Target, Immunity protein 50 from Enterobacterales (possibly one domain of it): MFIENKPDEIELLSFFESEPVSFKRENVSFLYTAKNQYGLSVYFSFSIVEGWIQYSIKLHDNEISHACIDGVNSFSIRNDKLGDYIYIEVATENLINKVEIRIKPDIKISSVVR

Starting binder, a 68-residue minibinder: RSVPERILELMPDEMFAAFARAARRDLGIVFYPGSGSERAPFPSGFASDAAFFEFFKRFHRRYLRAQQ

Structure prediction before any mutation:
């Protein structure tokens, strides 16, 4: 399975406000980062070819949370009254995992499994 | 080169034309007509990268909605 639908480069650049690092050409994978004034940072990486997303939260360069999502076909950037967020939805046999990643005004990640 | 400059370079011509009109109308910032790296403000641009991103995000939402 691979990522068929994702935000374009302009959308990702404006969301993270930073250039990505391309780190494996055979996987077509990218790493984006964002850091706020409180020392929190988000590391967000994905592979188009392998269909995964990884994200981690660091506080003053110490990782405090890490997640890997497999079986990703698509993800998008959406907008609501609170601002822009990355939306990821992955369905398994019995469950749907929904993840929202926000960077501004505050870094916030929510994950719901139903 | 900076992320704002990269975004300007990546814009399709139609999007850049709309962006330039909005920047002139709302902020008085004028861009050279052109493509790629020729897309630079004259005589001065955004006060900071943060100012660019704040303006661009609002512009981009409106632009995408107008595609409908």
């Amino acid at each position: 399975m691979f990522i068929e639908n994702k935000p374009d480069e302009i959308e990702l650049l404006s969301f993270f406000e930073s250039e990505p690092v391309s780190f494996k050409r055979e996987n077509v994978s990218f790493l984006y980062t964002a850091k706020n004034q409180y020392g929190l940072s988000v590391y967000f990486s994905f592979s188009i070819v392998e269909g995964w997303i990884q994200y981690s939260i660091k506080l003053h360069d110490n990782e405090i949370s890490h997640a890997c999502i497999d079986g990703v076909n698509s993800f998008s950037i959406r907008n609501d009254k609170l601002g822009d967020y990355i939306y990821i939805e992955v369905a398994t046999e019995n469950l749907i995992n929904k993840v929202e990643i926000r960077i501004k005004p505050d870094i916030k990640i929510s994950s719901v499994v139903r | 080169r900076s992320v704002p400059e990269r975004i300007l370079e990546l814009m399709p011509d139609e999007m850049f034309a709309a962006f330039a009109r909005a920047a002139r109308r709302d902020l008085g910032i004028v861009f050279y007509p052109g493509s790629g790296s020729e897309r630079a403000p004259f005589p001065s641009g955004f006060a900071s990268d943060a100012a660019f991103f704040e303006f661009f995000k609002r512009f981009h939402r409106r632009y995408l909605r107008a595609q409908q």

The site is a short target helix bearing E9, I10, E11, L13 and S14, together with the loop at E17 and S18 and the strand residues N79 and D84. It is a small hydrophobic patch ringed by acids. The binder meets it with V3, R6, I7 and L10 from helix 1, and with F53, F56, K57, H60 and R61 from helix 3. All structures are computed, and every statement about binding is a prediction from a modeled interface, not a measurement. Each mutant is compared with the baseline, the best design up to that point.

The first mutant is R6->Y/M11->R. Binder R6 forms a salt bridge with target E9, and loop residue M11 grazes target I10. The mutant is predicted to bind much more weakly, with no reliable pose. Tyrosine cannot keep the charge pair, and arginine brings charge near a hydrophobic side chain, so either replacement could be responsible.

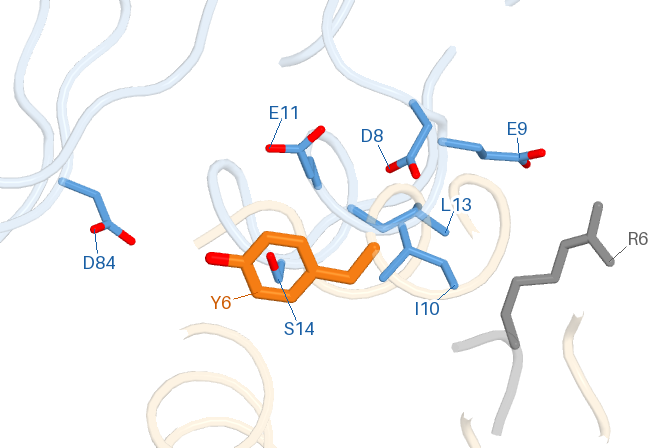
R6->Y near target E9, I10 and L13, with the old side chain gray, the new one orange and target residues blue. In every panel, a dashed line is a polar contact in that particular model; some don't hold up in repeat predictions, and the text doesn't count them.

In V3->E/K57->G, the valine rests on target L13, E17 and S18. The lysine pairs with target E17 and hydrogen-bonds to the S14 backbone, though it lies near target K104. Predicted binding is far weaker, and the model cannot place the binder with confidence. Glutamate may repel E17, while glycine removes the lysine's bonds and may loosen helix 3.

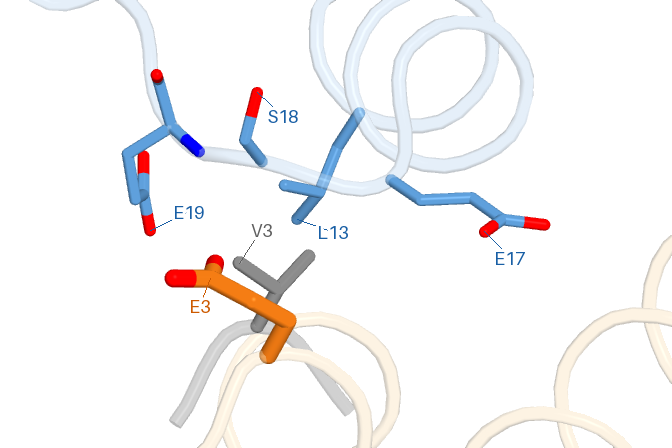
V3->E beside target L13, E17, S18 and E19.

L10->F/F53->Y enlarges the binder leucine that lies against target E9 and I10, and adds a hydroxyl to the ring covering target S14 and E17. This mutant is also predicted to bind much more weakly and lacks a dependable pose. Both positions may be too snug for extra bulk.

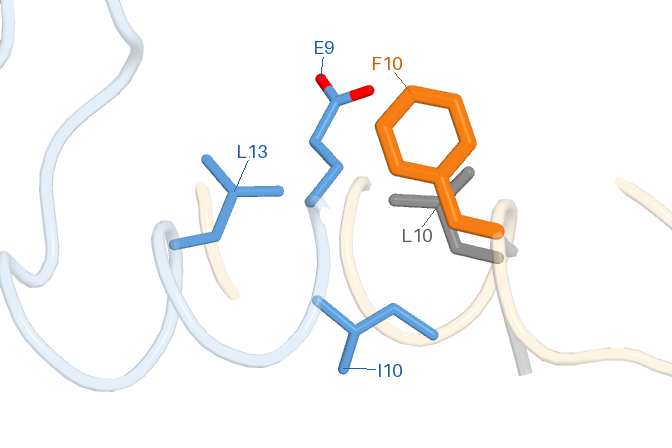
L10->F with target E9, I10 and L13.

L10->V/F53->S shrinks the same side chains, which face target E9 and I10, and S14 and E17, respectively. Binding is predicted to weaken sharply, and no convincing complex emerges. Lost nonpolar surface on both helices is a plausible cause.

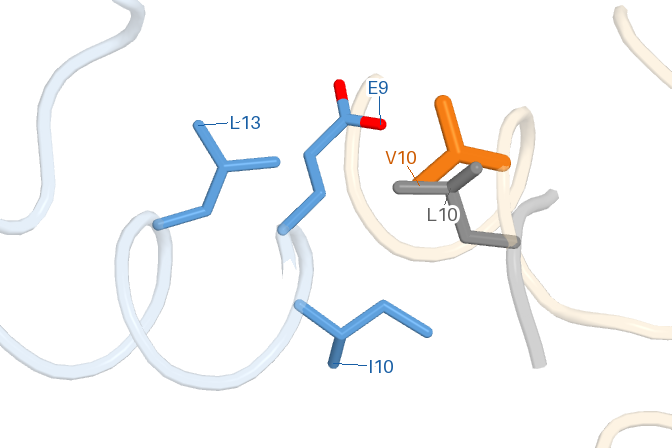
L10->V next to target E9, I10 and L13.

L10->Y/K57->S replaces the leucine on target E9 and I10 along with the lysine bonded to target S14 and E17. The prediction is for much weaker binding, with the pose uncertain. Tyrosine may fit the leucine's space poorly, and serine is short and uncharged, but their effects are not separated here.

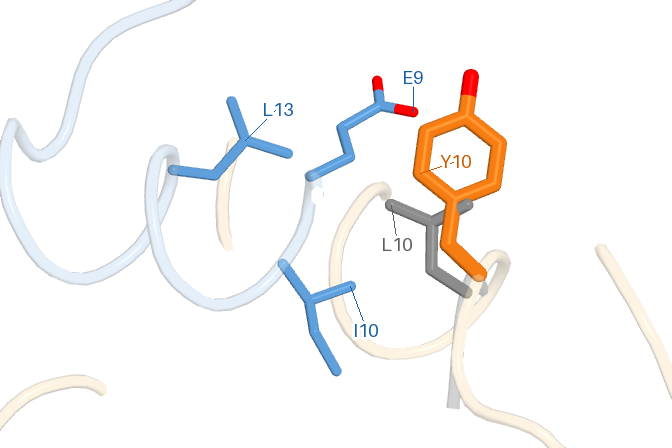
L10->Y facing target E9, I10 and L13.

F56->S acts on a helix 3 ring that packs against target I10 and S14. The mutant is predicted to bind far more weakly and has no trustworthy pose. A small polar side chain probably leaves I10 poorly covered, suggesting that this position needs hydrophobic character.

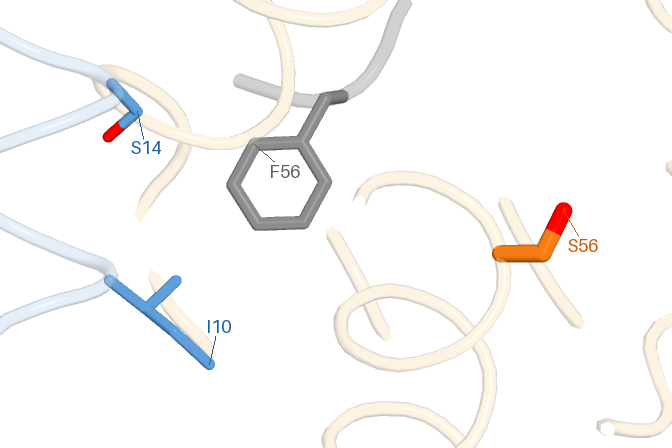
F56->S opposite target I10 and S14.

In L10->A/M11->Y, the original residues both reach target I10, the leucine firmly and the methionine only lightly. Much weaker binding is predicted, again without a settled pose. Alanine gives up most of the leucine's packing surface, although the tyrosine may share the blame.

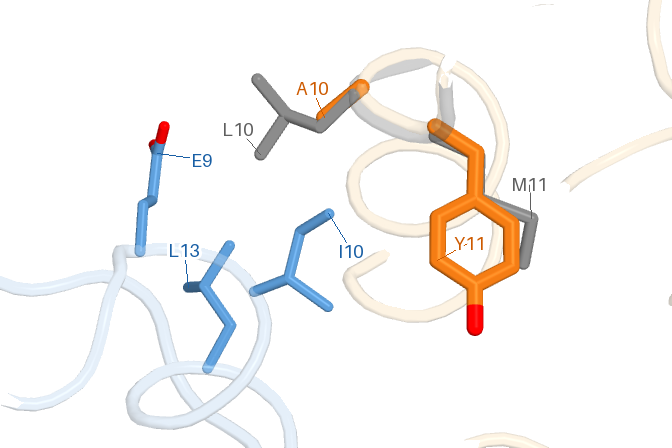
L10->A and M11->Y near target E9, I10 and L13.

L10->V alone tests the contact with target E9 and I10. It is predicted to bind more weakly, and its placement is unreliable. Valine is shorter and less favorable in a helix, which may explain why it cannot stand in for leucine. The drop is smaller than with L10->V/F53->S, implying that the serine carries its own cost.

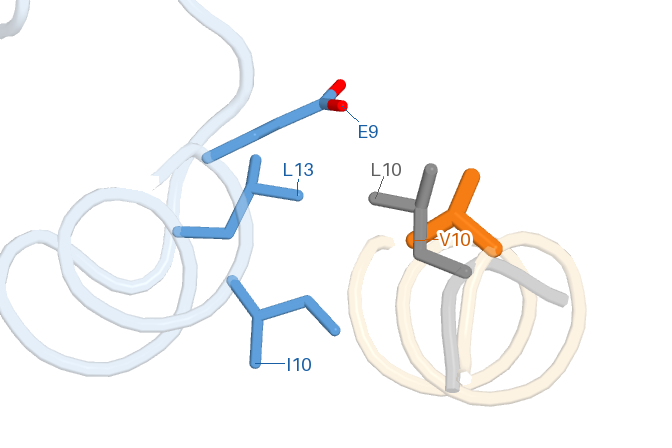
The single replacement L10->V beside target E9, I10 and L13.

I7->E changes the helix 1 residue seated on target L13 and S14. Predicted binding becomes much weaker, and the model finds no confident arrangement. Burying a carboxylate against leucine, on an already acidic surface, is likely to be costly.

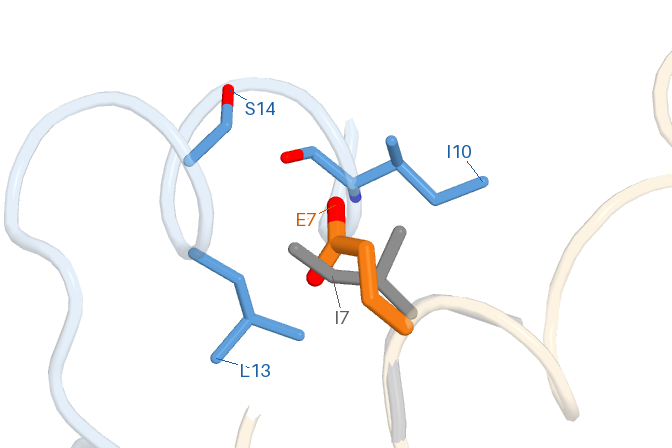
I7->E with target I10, L13 and S14.

L64->K alters a helix 3 residue that has no steady contact with the target. The mutant is predicted to bind much more tightly and becomes the baseline. The new lysine forms a salt bridge with target E11. Its long, positive side chain appears to reach the acidic rim without sacrificing any existing packing.

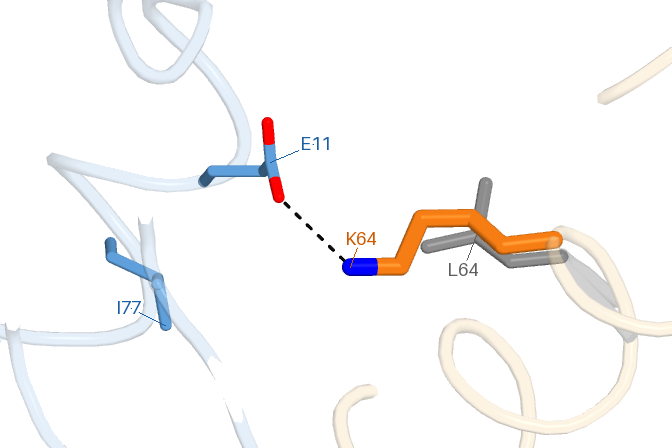
L64->K near target E11 and I77.

F53->Y/F56->Y adds hydroxyls to the binder rings lying on target S14 and E17, and on I10 and S14. Despite retaining K64, it is predicted to bind far more weakly, with no dependable pose. One or both hydroxyls may be crowded, or buried without a hydrogen-bond partner.

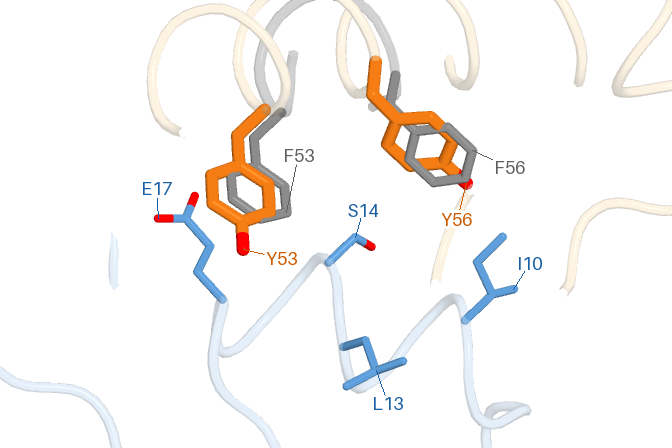
F53->Y and F56->Y against target I10, L13, S14 and E17.

R21->E/F56->V combines a charge reversal in helix 2, which makes no steady target contact there, with a smaller side chain over target I10 and S14. This mutant is predicted to bind more tightly, and both replacements join K64 in the baseline. E21 stays clear of the target, and V56 only brushes I10 and S14. Binder H60 gains a hydrogen bond to target D8 and packs on I10. Binder I7 and F53 lose contact with target S14, while K57 trades its hydrogen bond there for packing. Valine, nonpolar where serine is not, may let helix 3 settle differently, but neither replacement is tested alone.

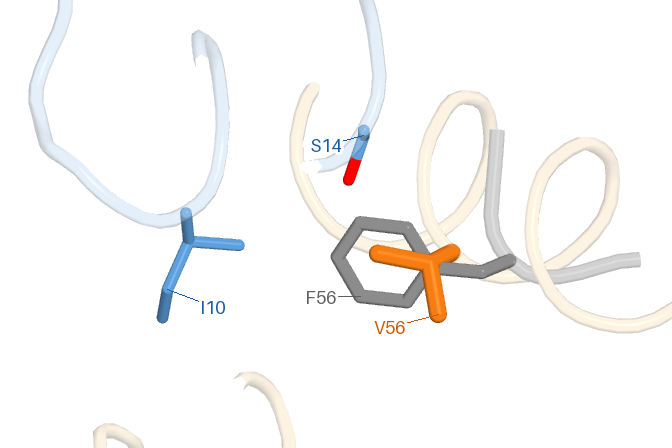
F56->V opposite target I10 and S14.

R1->Q/S44->R changes two binder loop residues: R1 skims target E19, and S44 has no stable partner on the target. Binding is predicted to be weaker. Neither new side chain makes a lasting target contact, so the contacts offer little explanation.

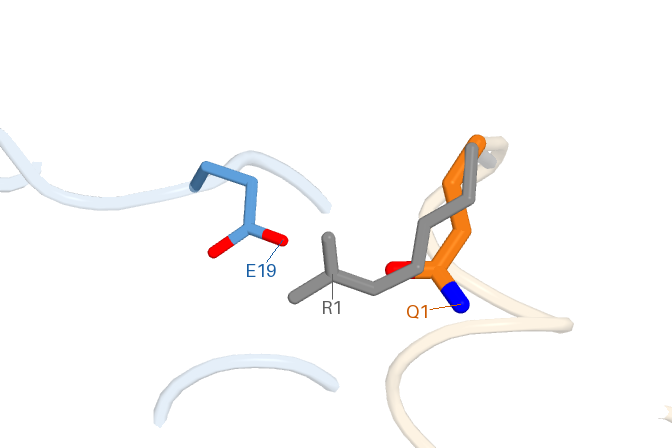
R1->Q and target E19.

V3->K puts a positive charge in place of the valine on target L13, E17 and S18. The mutant is predicted to bind much more weakly and cannot be placed reliably. Although lysine might seem to suit the acidic loop, the position probably needs compact nonpolar packing, a reading that also fits the earlier mutant carrying V3->E.

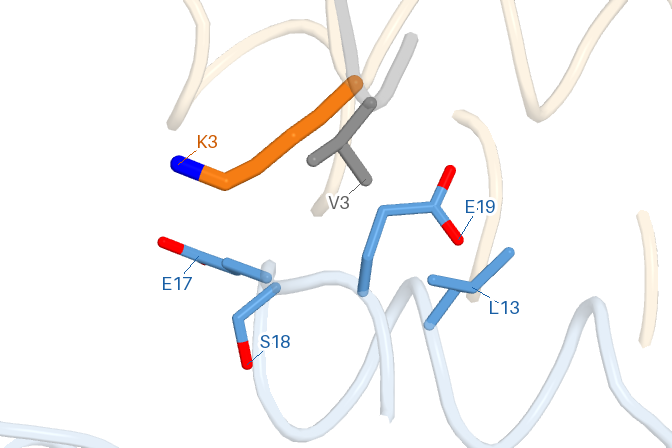
V3->K beside target L13, E17, S18 and E19.

R1->Q by itself replaces the arginine that lightly touches target E19. It is predicted to bind about as tightly as the baseline and is not kept. The glutamine makes no steady contact, while binder I7 and F53 return to target S14. R1 thus seems dispensable, and the earlier loss with R1->Q/S44->R points to R44 or to the combination.

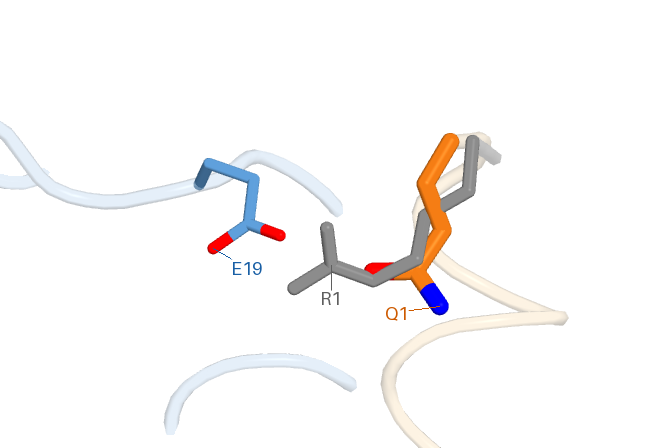
The single replacement R1->Q near target E19.

M15->E/A51->E introduces acids at a helix 2 residue that grazes target I10 and a helix 3 residue with no steady target contact. The prediction is for far weaker binding. The pose shifts, and neither glutamate engages the target. Added negative charge may be unwelcome near this site, or the replacements may disturb the binder's own packing.

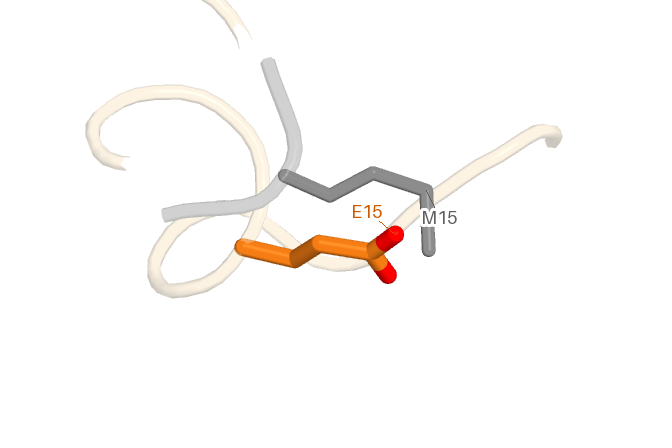
M15->E, with no target residue close enough to be drawn.

L10->Y, now alone, replaces the leucine against target E9 and I10. It is predicted to bind much more weakly. The tyrosine keeps those contacts and reaches target L13, and binder I7 regains target S14, but binder R6 switches its salt bridge from target E9 to E19. The larger ring seems to displace helix 1, so broader contact need not mean a better fit.

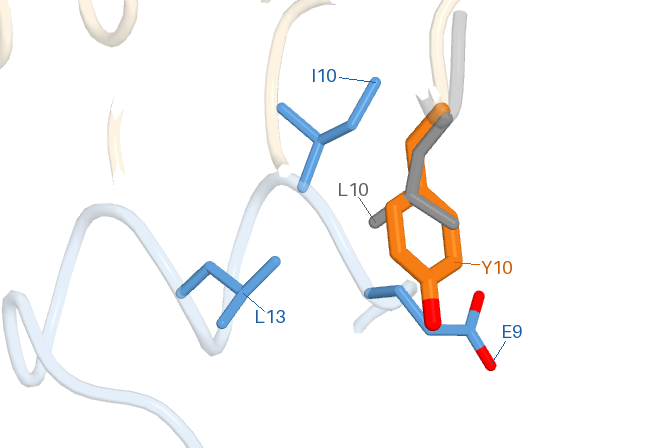
The single replacement L10->Y with target E9, I10 and L13.

P4->E changes a proline early in helix 1 that has no lasting target contact. Predicted binding is essentially unchanged, and the baseline stays. E4 also remains off the target. Binder I7 and F53 regain target S14, while K64 loses its bridge to target E11, changes that may offset each other.

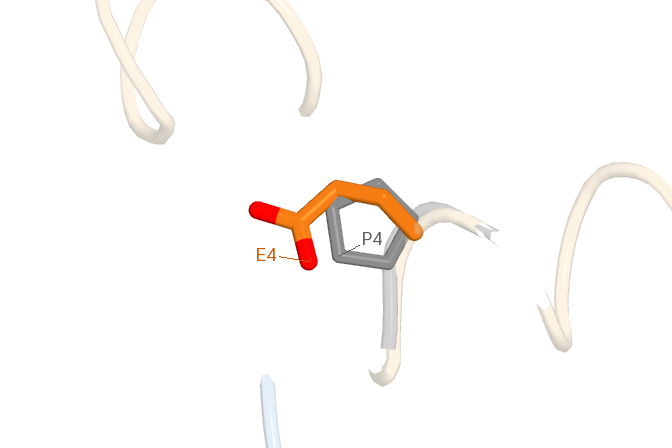
P4->E, which has no target residue near enough to show.

P4->E/M15->E pairs that replacement with one at the methionine on the edge of target I10. The mutant is predicted to bind far more weakly, with no credible pose. Because P4->E alone is neutral, M15->E is the likely cause, consistent with its earlier pairing. The methionine may support the binder's core or the hydrophobic edge of the interface.

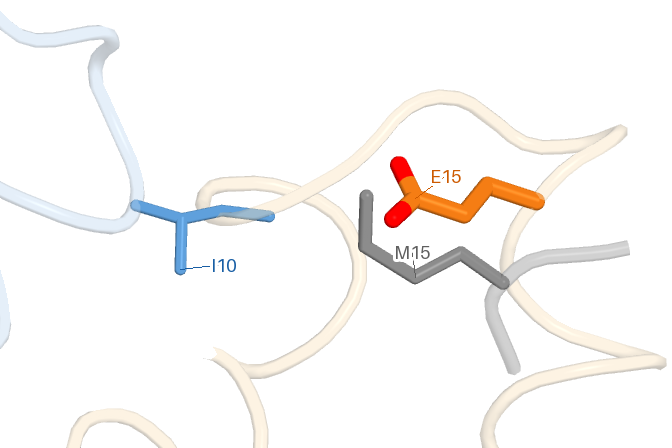
M15->E near target I10.

The best design carries R21->E/F56->V/L64->K. It has a confidently modeled interface and is predicted to bind much more tightly than the starting binder.

Final sequence: RSVPERILELMPDEMFAAFAEAARRDLGIVFYPGSGSERAPFPSGFASDAAFFEFVKRFHRRYKRAQQ

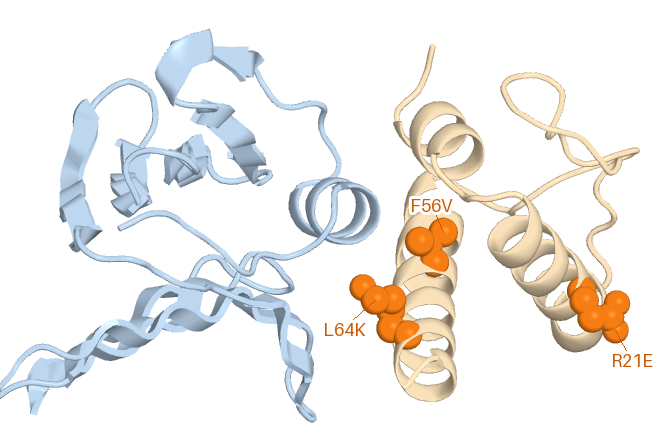
The final complex, with the target pale blue, the binder pale orange and the side chains that differ from the start as orange spheres.

The predictions favor a closely fitted nonpolar center on target I10 and L13. On helix 1, that means valine at 3, isoleucine at 7 and leucine at 10. On helix 3, F53 covers target E17, and position 56 accommodates phenylalanine or valine. Around this center, the acidic rim favors basic and hydrogen-bonding side chains: binder R6 pairs with target E9, R61 with D84, and K64 with D8 and E11, while H60 bonds to D8 and packs on I10 and E11. Binder K57 rests on target S14. K64 is the clearest single gain, whereas the roles of H60 and R61 rest on modeled contacts alone.

The predictions disfavor charge at binder positions 3, 7 and 15, serine at 56, and either a smaller side chain or an aromatic ring at 10. They also argue against replacing F53, R6 or K57, although these are changed only in pairs with other replacements. Positive charge appears useful where it reaches a target acid from the rim and leaves the hydrophobic packing intact.